Client: What is the target, and where does the binder sit?

Consultant: It is a DUF2147 domain-containing protein from Legionellales. The site spans strands and loops rich in arginine and lysine. All structures and outcomes here are computed predictions, untested by experiment.

Client: The target sequence is: MSQIIKLCWGVTIWCLAIGFASAASPLGNWTTIDDVTGKKRAVVRISQARDNTLNATIVRVYAQPGDINKCHKCSGRFKNKPIIGLPFGWGFKQTAANKWTGGRILDPKTGKIYHAQMTLKDNKLYVRGYIGISLIGRTQTWVR

The starting nanobody, numbered sequentially, is: EVQLVESGGGLVQAGGSLRLSCVASGITIEDHYIAWYRQPPGNERDWVATIEYTSPIYADSVKGRFTVSRDNAKNTLYLQMNSLEPEDTATYYCWDFENDIWGQGTLVTVSS

The predicted pose of the binder on its target:
């Protein structure tokens, strides 16, 4: 009693979805929130320059009484430029999977330029600005 | 040394289309942050659109009607303007952020 079992090799093609674990990207539009009022303040576009640094551009402002529409206190190439369309952040270099450092951010209201960094966590962008090497700074949370 | 020269402006009826050009010299346009602005008669200069390495950005007033593109071989930035409205009447400028240089502008007039 010997049964010859014909093994039909059914090739189960496991489609190896080579899932690239896509790191969350900071690119795109982000809404800034006023720390005091909790209201939307502006929409900012984060984009990548040719040198792979990140830039930030104001694309919308949620107007409030007393708002300025031009960078009156700014200097150089920013002087008297419209706030909407302003490339107010630049030079953010990726230094970790979720962190970009070495950047600059212009405050259009005061004309001051800060050192800055960005940390992406839980689909929020934490943007910290500071002066020189001082550890005294402010962190804003941008949402999308 | 760095120059931006806009062209392609003119008179067009509402609902029409127009393509503007900005020819650059003294820079490689692909390497620069270049933007379109416009100045309506008697008004201040407003941002229209920006082209950068990864994707263009548009002001809300023109989104869906205007398209910015570039031809690196011709060192030229384009602004395709569709569904034109009388409110689009302005002198259109291109601006190079890195050098803070403007073109001379090209006038677009949209009649009703």
């Amino acid at each position: 009693m010997s049964q010859i079992i014909k093994l039909c090799w059914g090739v189960t093609i496991w489609c190896l979805a080579i899932g690239f674990a896509s790191a969350a990207s900071p690119l795109g539009n982000w809404t800034t929130i006023d720390d005091v009022t909790g209201k939307k303040r502006a929409v900012v576009r984060i984009s990548q320059a040719r040198d792979n640094t990140l830039n930030a551009t104001i694309v919308r402002v949620y107007a409030q009484p007393g708002d300025i529409n031009k960078c009156h206190k700014c200097s150089g190439r920013f002087k008297n430029k419209p706030i909407i369309g302003l490339p107010f952040g630049w030079g953010f270099k990726q230094t970790a999977a979720n962190k970009w450092t070495g950047g600059r951010i212009l405050d259009p209201k005061t004309g001051k330029i800060y050192h800055a960094q960005m940390t992406l966590k839980d689909n929020k962008l934490y943007v910290r600005g500071y002066i020189g090497i001082s550890l005294i700074g402010r962190t804003q949370t941008w949402v999308r | 040394e760095v120059q931006l020269v806009e062209s392609g402006g003119g008179l067009v009826q509402a609902g029409g289309s127009l393509r503007l050009s900005c020819v650059a010299s003294g820079i490689t346009i692909e390497d620069h942050y270049i933007a379109w602005y416009r100045q309506p008669p008697g008004n201040e200069r407003d941002w229209v659109a920006t082209i950068e390495y990864t994707s263009p950005i548009y002001a809300d007033s023109v989104k869906g009607r205007f398209t910015v593109s570039r031809d690196n071989a011709k060192n030229t930035l384009y602004l395709q303007m569709n569904s034109l409205e009388p409110e689009d009447t302005a002198t259109y400028y291109c601006w190079d952020f890195e050098n803070d240089i403007w073109g001379q502008g090209t006038l677009v007039t949209v009649s009703s």

What happens with Y to F at position 53, T to N at 54, S to F at 55 and F to K at 97?

Consultant: Binder Y53 rests against target A49 and R50, T54 against Q48, and F97 against R77, F78 and P87, while S55 hydrogen-bonds to R45. The mutant ranks far lower, with no reliable placement. A lysine beside target R77 may be repelled, but no substitution is isolated.

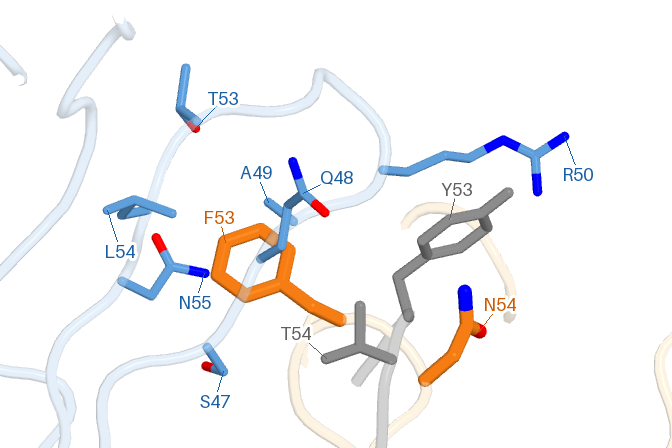
Y to F at 53 and T to N at 54, overlaid on the parent's pose near target Q48, A49 and R50, with old side chains gray, new ones orange and target residues blue. Throughout, dashed lines are the polar contacts of just the one model drawn; some don't hold up in repeat predictions, and the text doesn't count them.

Client: What about E to W at position 30, S to F at 55, P to Q at 56 and F to E at 97?

Consultant: Binder E30 forms a salt bridge with target R50, P56 grazes R45, and S55 and F97 sit as before. This set is predicted to be severely damaging and cannot be docked convincingly. Losing a charge pair and aromatic packing could both contribute.

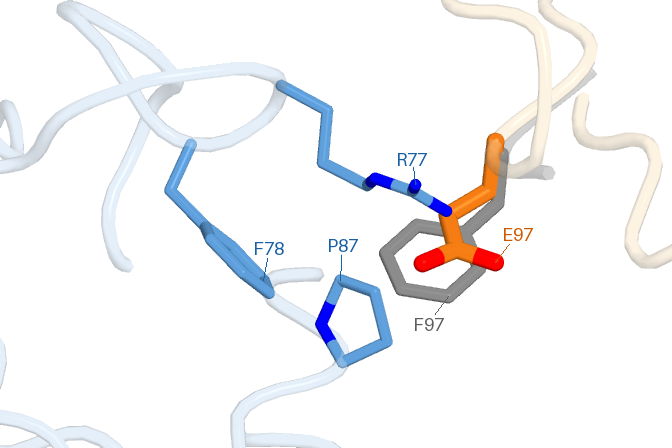
F to E at 97, overlaid on the parent's pose beside target R77, F78 and P87.

Client: And Y to E at position 53, S to N at 55, I to V at 57 and F to Y at 97?

Consultant: Besides the contacts described, binder I57 lies across target R45, T57 and V59. The combination is computed to be highly unfavorable. Its geometry is uncertain, so the cause stays open.

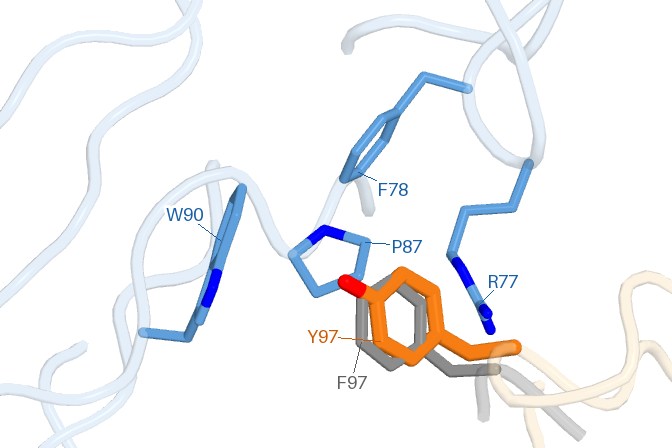
F to Y at 97 near target R77, F78, P87 and W90.

Client: How about Y to R at position 53 with S to L at 55?

Consultant: The tyrosine touches target A49 and R50, and the serine bonds to R45. The pair is predicted to destabilize the complex greatly. Binder R53 hydrogen-bonds to the A49 backbone, L55 leans on R45, and binder Y33 loses its hydrogen bond to target T57. Positive charge and a nonpolar side chain may suit these arginines poorly.

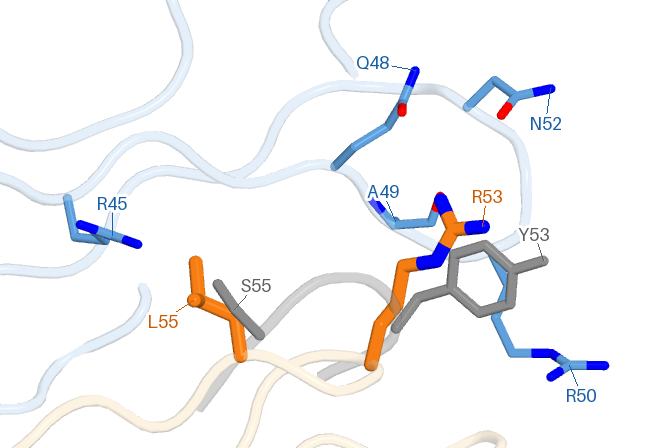
Y to R at 53 and S to L at 55 beside target R45, A49 and R50.

Client: What of I to M at position 57, F to W at 97, E to P at 98 and N to S at 99?

Consultant: Binder I57 covers target R45, T57 and V59, F97 covers R77, F78 and P87, E98 brushes R77, and N99 has no lasting contact. This mutant ranks higher and becomes the parent sequence. M57 retains R45 and T57, W97 keeps the phenylalanine's partners, and both W97 and P98 gain backbone hydrogen bonds to R77. Binder E52 also reaches target A49. Proline may brace the CDR3 loop, though the credit cannot be divided.

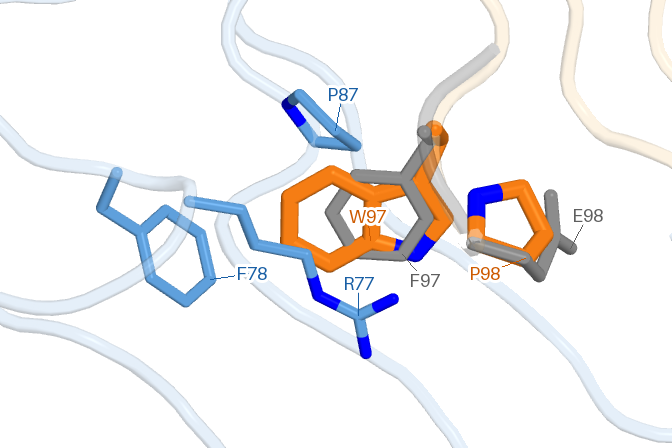
F to W at 97 and E to P at 98 beside target R77, F78 and P87.

Client: How does Y to F at position 53 fare with D to E at 100?

Consultant: Binder Y53 meets target A49 and R50, while D100 lies against R77 and pairs with K81. Although conservative, the substitutions together rank much lower. No dependable pose shows whether the missing hydroxyl or the longer acid matters.

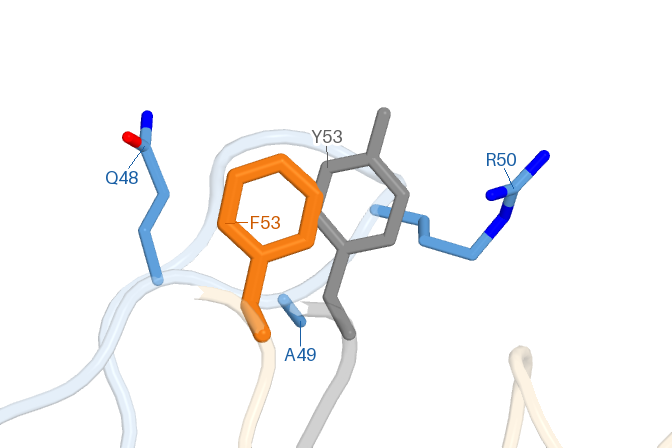
Y to F at 53 near target Q48, A49 and R50.

Client: And E to S at position 30, Y to F at 53, P to V at 98 and D to R at 100?

Consultant: Binder E30 and Y53 engage target R50, P98 bonds to R77, and D100 pairs with K81. The prediction is severe damage, with the placement unresolved. Removing two acids and adding an arginine plausibly works against this basic surface.

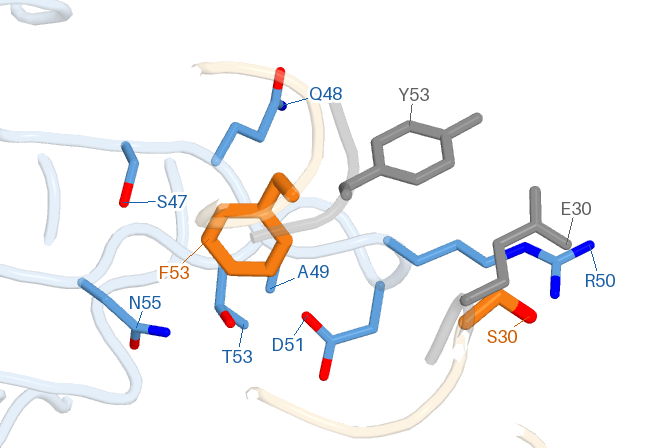
Y to F at 53 and E to S at 30, overlaid on the parent's pose near target A49 and R50.

Client: What does M to E at position 57 do?

Consultant: The methionine lies against target R45 and T57. Replacing it is computed to be very unfavorable, and no credible pose emerges. Despite the nearby arginine, the spot probably needs nonpolar packing, since burying a carboxylate is costly.

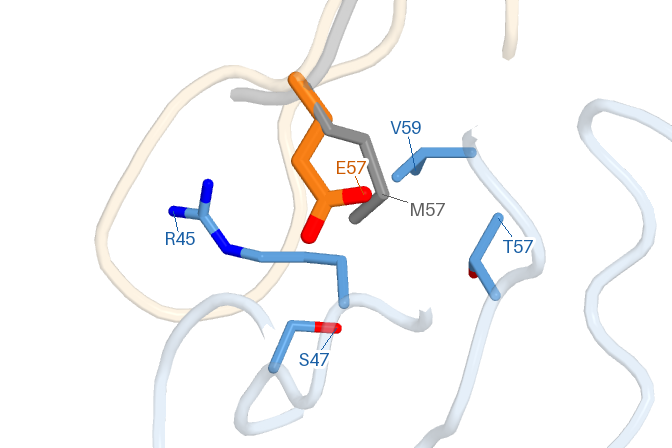
M to E at 57, overlaid on the parent's pose among target R45, T57 and V59.

Client: What about Y to F at position 53 with S to G at 55?

Consultant: Binder Y53 touches target A49 and R50, while S55 now only skims R45, S47 and Q48. The mutant falls far lower in rank. F53 keeps both partners, but G55 makes no stable contact, binder E52 stops packing against target A49 and N55, and W97 loses its bond to R77. Glycine may loosen CDR2, though the missing hydroxyl at 53 could also matter.

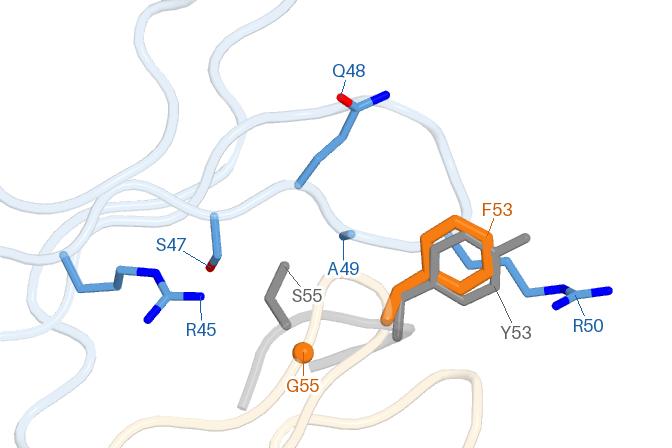
Y to F at 53 and S to G at 55 near target R45, S47, A49 and R50.

Client: And H to N at position 32 with S to D at 55?

Consultant: Binder H32 has no regular partner, and S55 lightly touches target R45, S47 and Q48. The pair is predicted to stabilize the complex and carries forward into the parent sequence. D55 forms a salt bridge with R45 and nestles against S47. Binder D31 gains packing on target R50, while Y53 leaves A49. The charge pair is the likeliest explanation, but N32, still without contacts, could help indirectly.

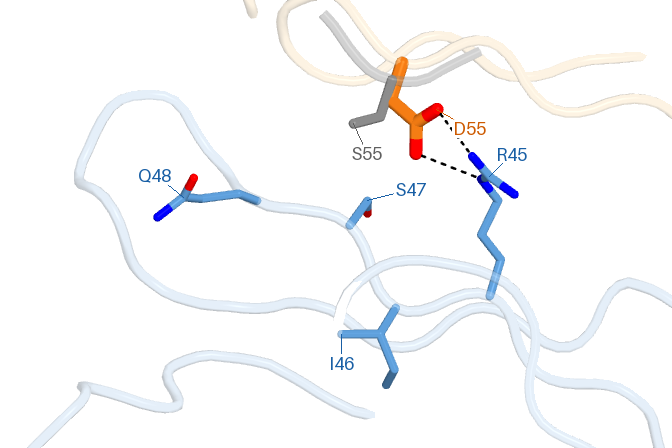
S to D at 55 beside target R45 and S47.

Client: How about E to I at position 52?

Consultant: The glutamate hydrogen-bonds to target S47 and N55 and lies against A49 and N55. The substitution is predicted to be advantageous, so it joins the parent sequence. I52 keeps the packing, binder D55 now hydrogen-bonds to S47, and Y53 regains A49. A nonpolar side chain may fit better here while freeing S47 for the aspartate.

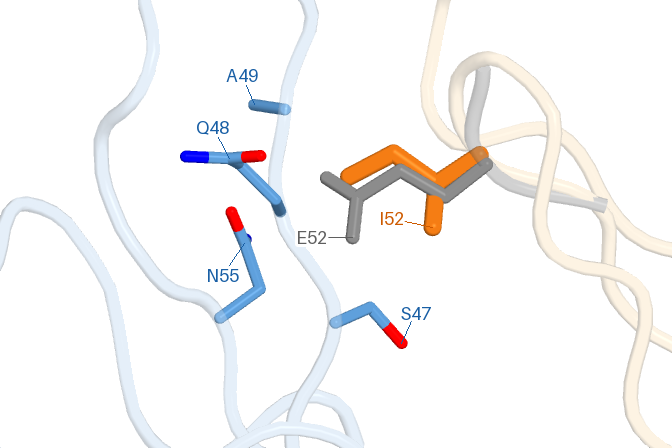
E to I at 52 beside target S47, A49 and N55.

Client: What happens with Y to R at position 33?

Consultant: The tyrosine hydrogen-bonds to target T57 and rests on P87. Arginine is predicted to be tolerated, ranking about level, and the parent sequence stays. R33 bonds to and packs against target N55 instead, perhaps offsetting the lost contacts.

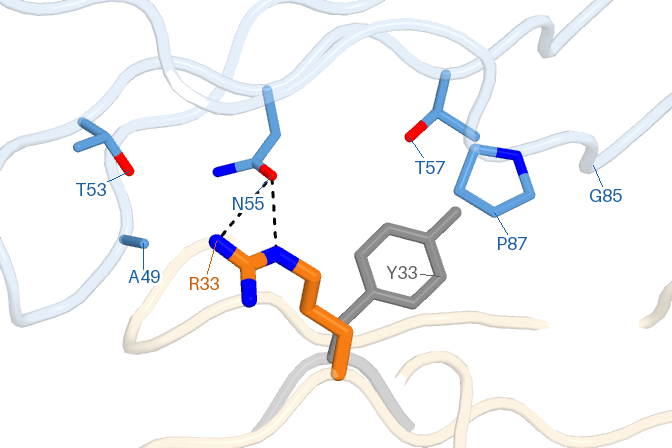
Y to R at 33 near target N55, T57 and P87.

Client: And D to R at position 55?

Consultant: The aspartate pairs with target R45 and hydrogen-bonds to S47. Reversing its charge is predicted to destabilize the complex sharply, leaving no trustworthy pose. Repulsion from R45 is the probable reason, and bulk may add to it.

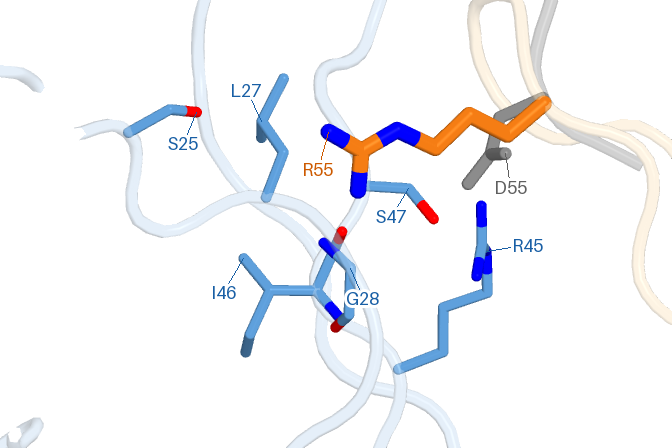
D to R at 55, overlaid on the parent's pose beside target R45 and S47.

Client: What about Y to M at position 53?

Consultant: The ring sits against target A49 and R50. Methionine ranks lower. It keeps both partners, yet three binder contacts disappear: D31 packing on R50, Y33 bonding to T57 and I52 packing on A49. The rigid tyrosine may help seat its neighbors.

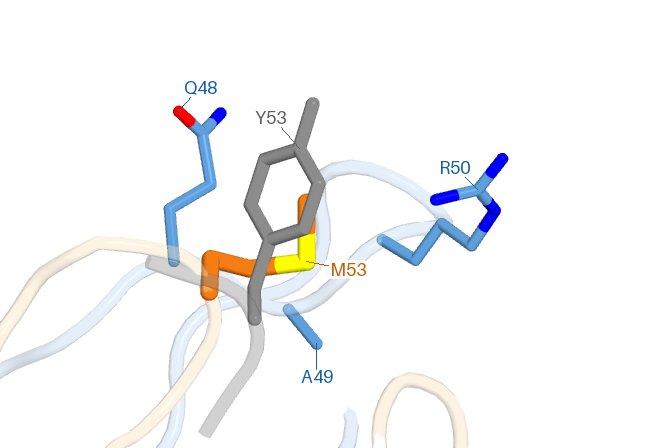
Y to M at 53 beside target A49 and R50.

Client: And E to D at position 30, Y to R at 33, S to E at 99 and D to E at 100?

Consultant: Binder E30 pairs with target R50, Y33 meets T57 and P87, S99 has no consistent contact, and D100 engages R77 and K81. The mutant is computed to be strongly unfavorable. D30, R33 and E99 find no steady partners, E100 trades the K81 salt bridge for a hydrogen bond to the R77 backbone, and W97 loses its own bond to R77. Since R33 alone is tolerated, the altered acid lengths are suspects, though neither is isolated.

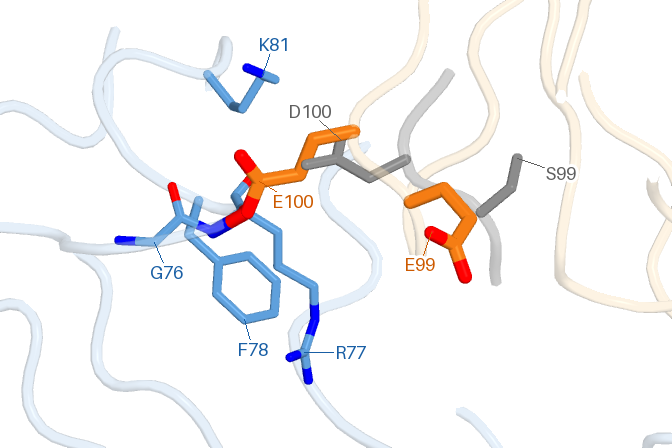
D to E at 100 and S to E at 99 near target R77 and K81.

Client: Which design ranks highest overall?

Consultant: The one carrying N32, I52, D55, M57, W97, P98 and S99, which ranks far higher than the start and has a confidently predicted interface: EVQLVESGGGLVQAGGSLRLSCVASGITIEDNYIAWYRQPPGNERDWVATIIYTDPMYADSVKGRFTVSRDNAKNTLYLQMNSLEPEDTATYYCWDWPSDIWGQGTLVTVSS

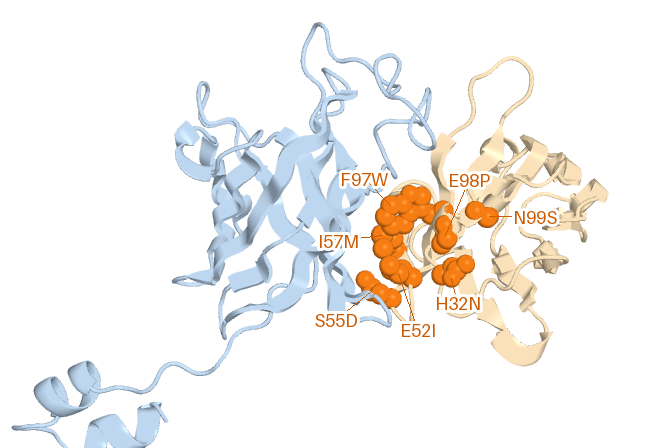
The final complex, with the target pale blue, the binder pale orange and side chains differing from the start as orange spheres.

Client: What does this target want from a binder?

Consultant: The predictions favor acids facing its basic residues: binder D55 at R45, E30 and D31 at R50, and D100 at K81. They favor nonpolar packing from binder I52 against target A49 and M57 against R45 and T57, with Y53 beside R50. Binder W97, introduced together with P98, sits well at target R77, while position 33 accepts tyrosine or arginine.

Framework contacts are never varied, but binder W47 covers target V59, I84 and G85, E44 pairs with K70, and D60 with R60.

The predictions argue against arginine at binder position 55, glutamate at 57 and methionine at 53. Changing the acids at 30 and 100 also looks risky, although that evidence comes only from combined substitutions.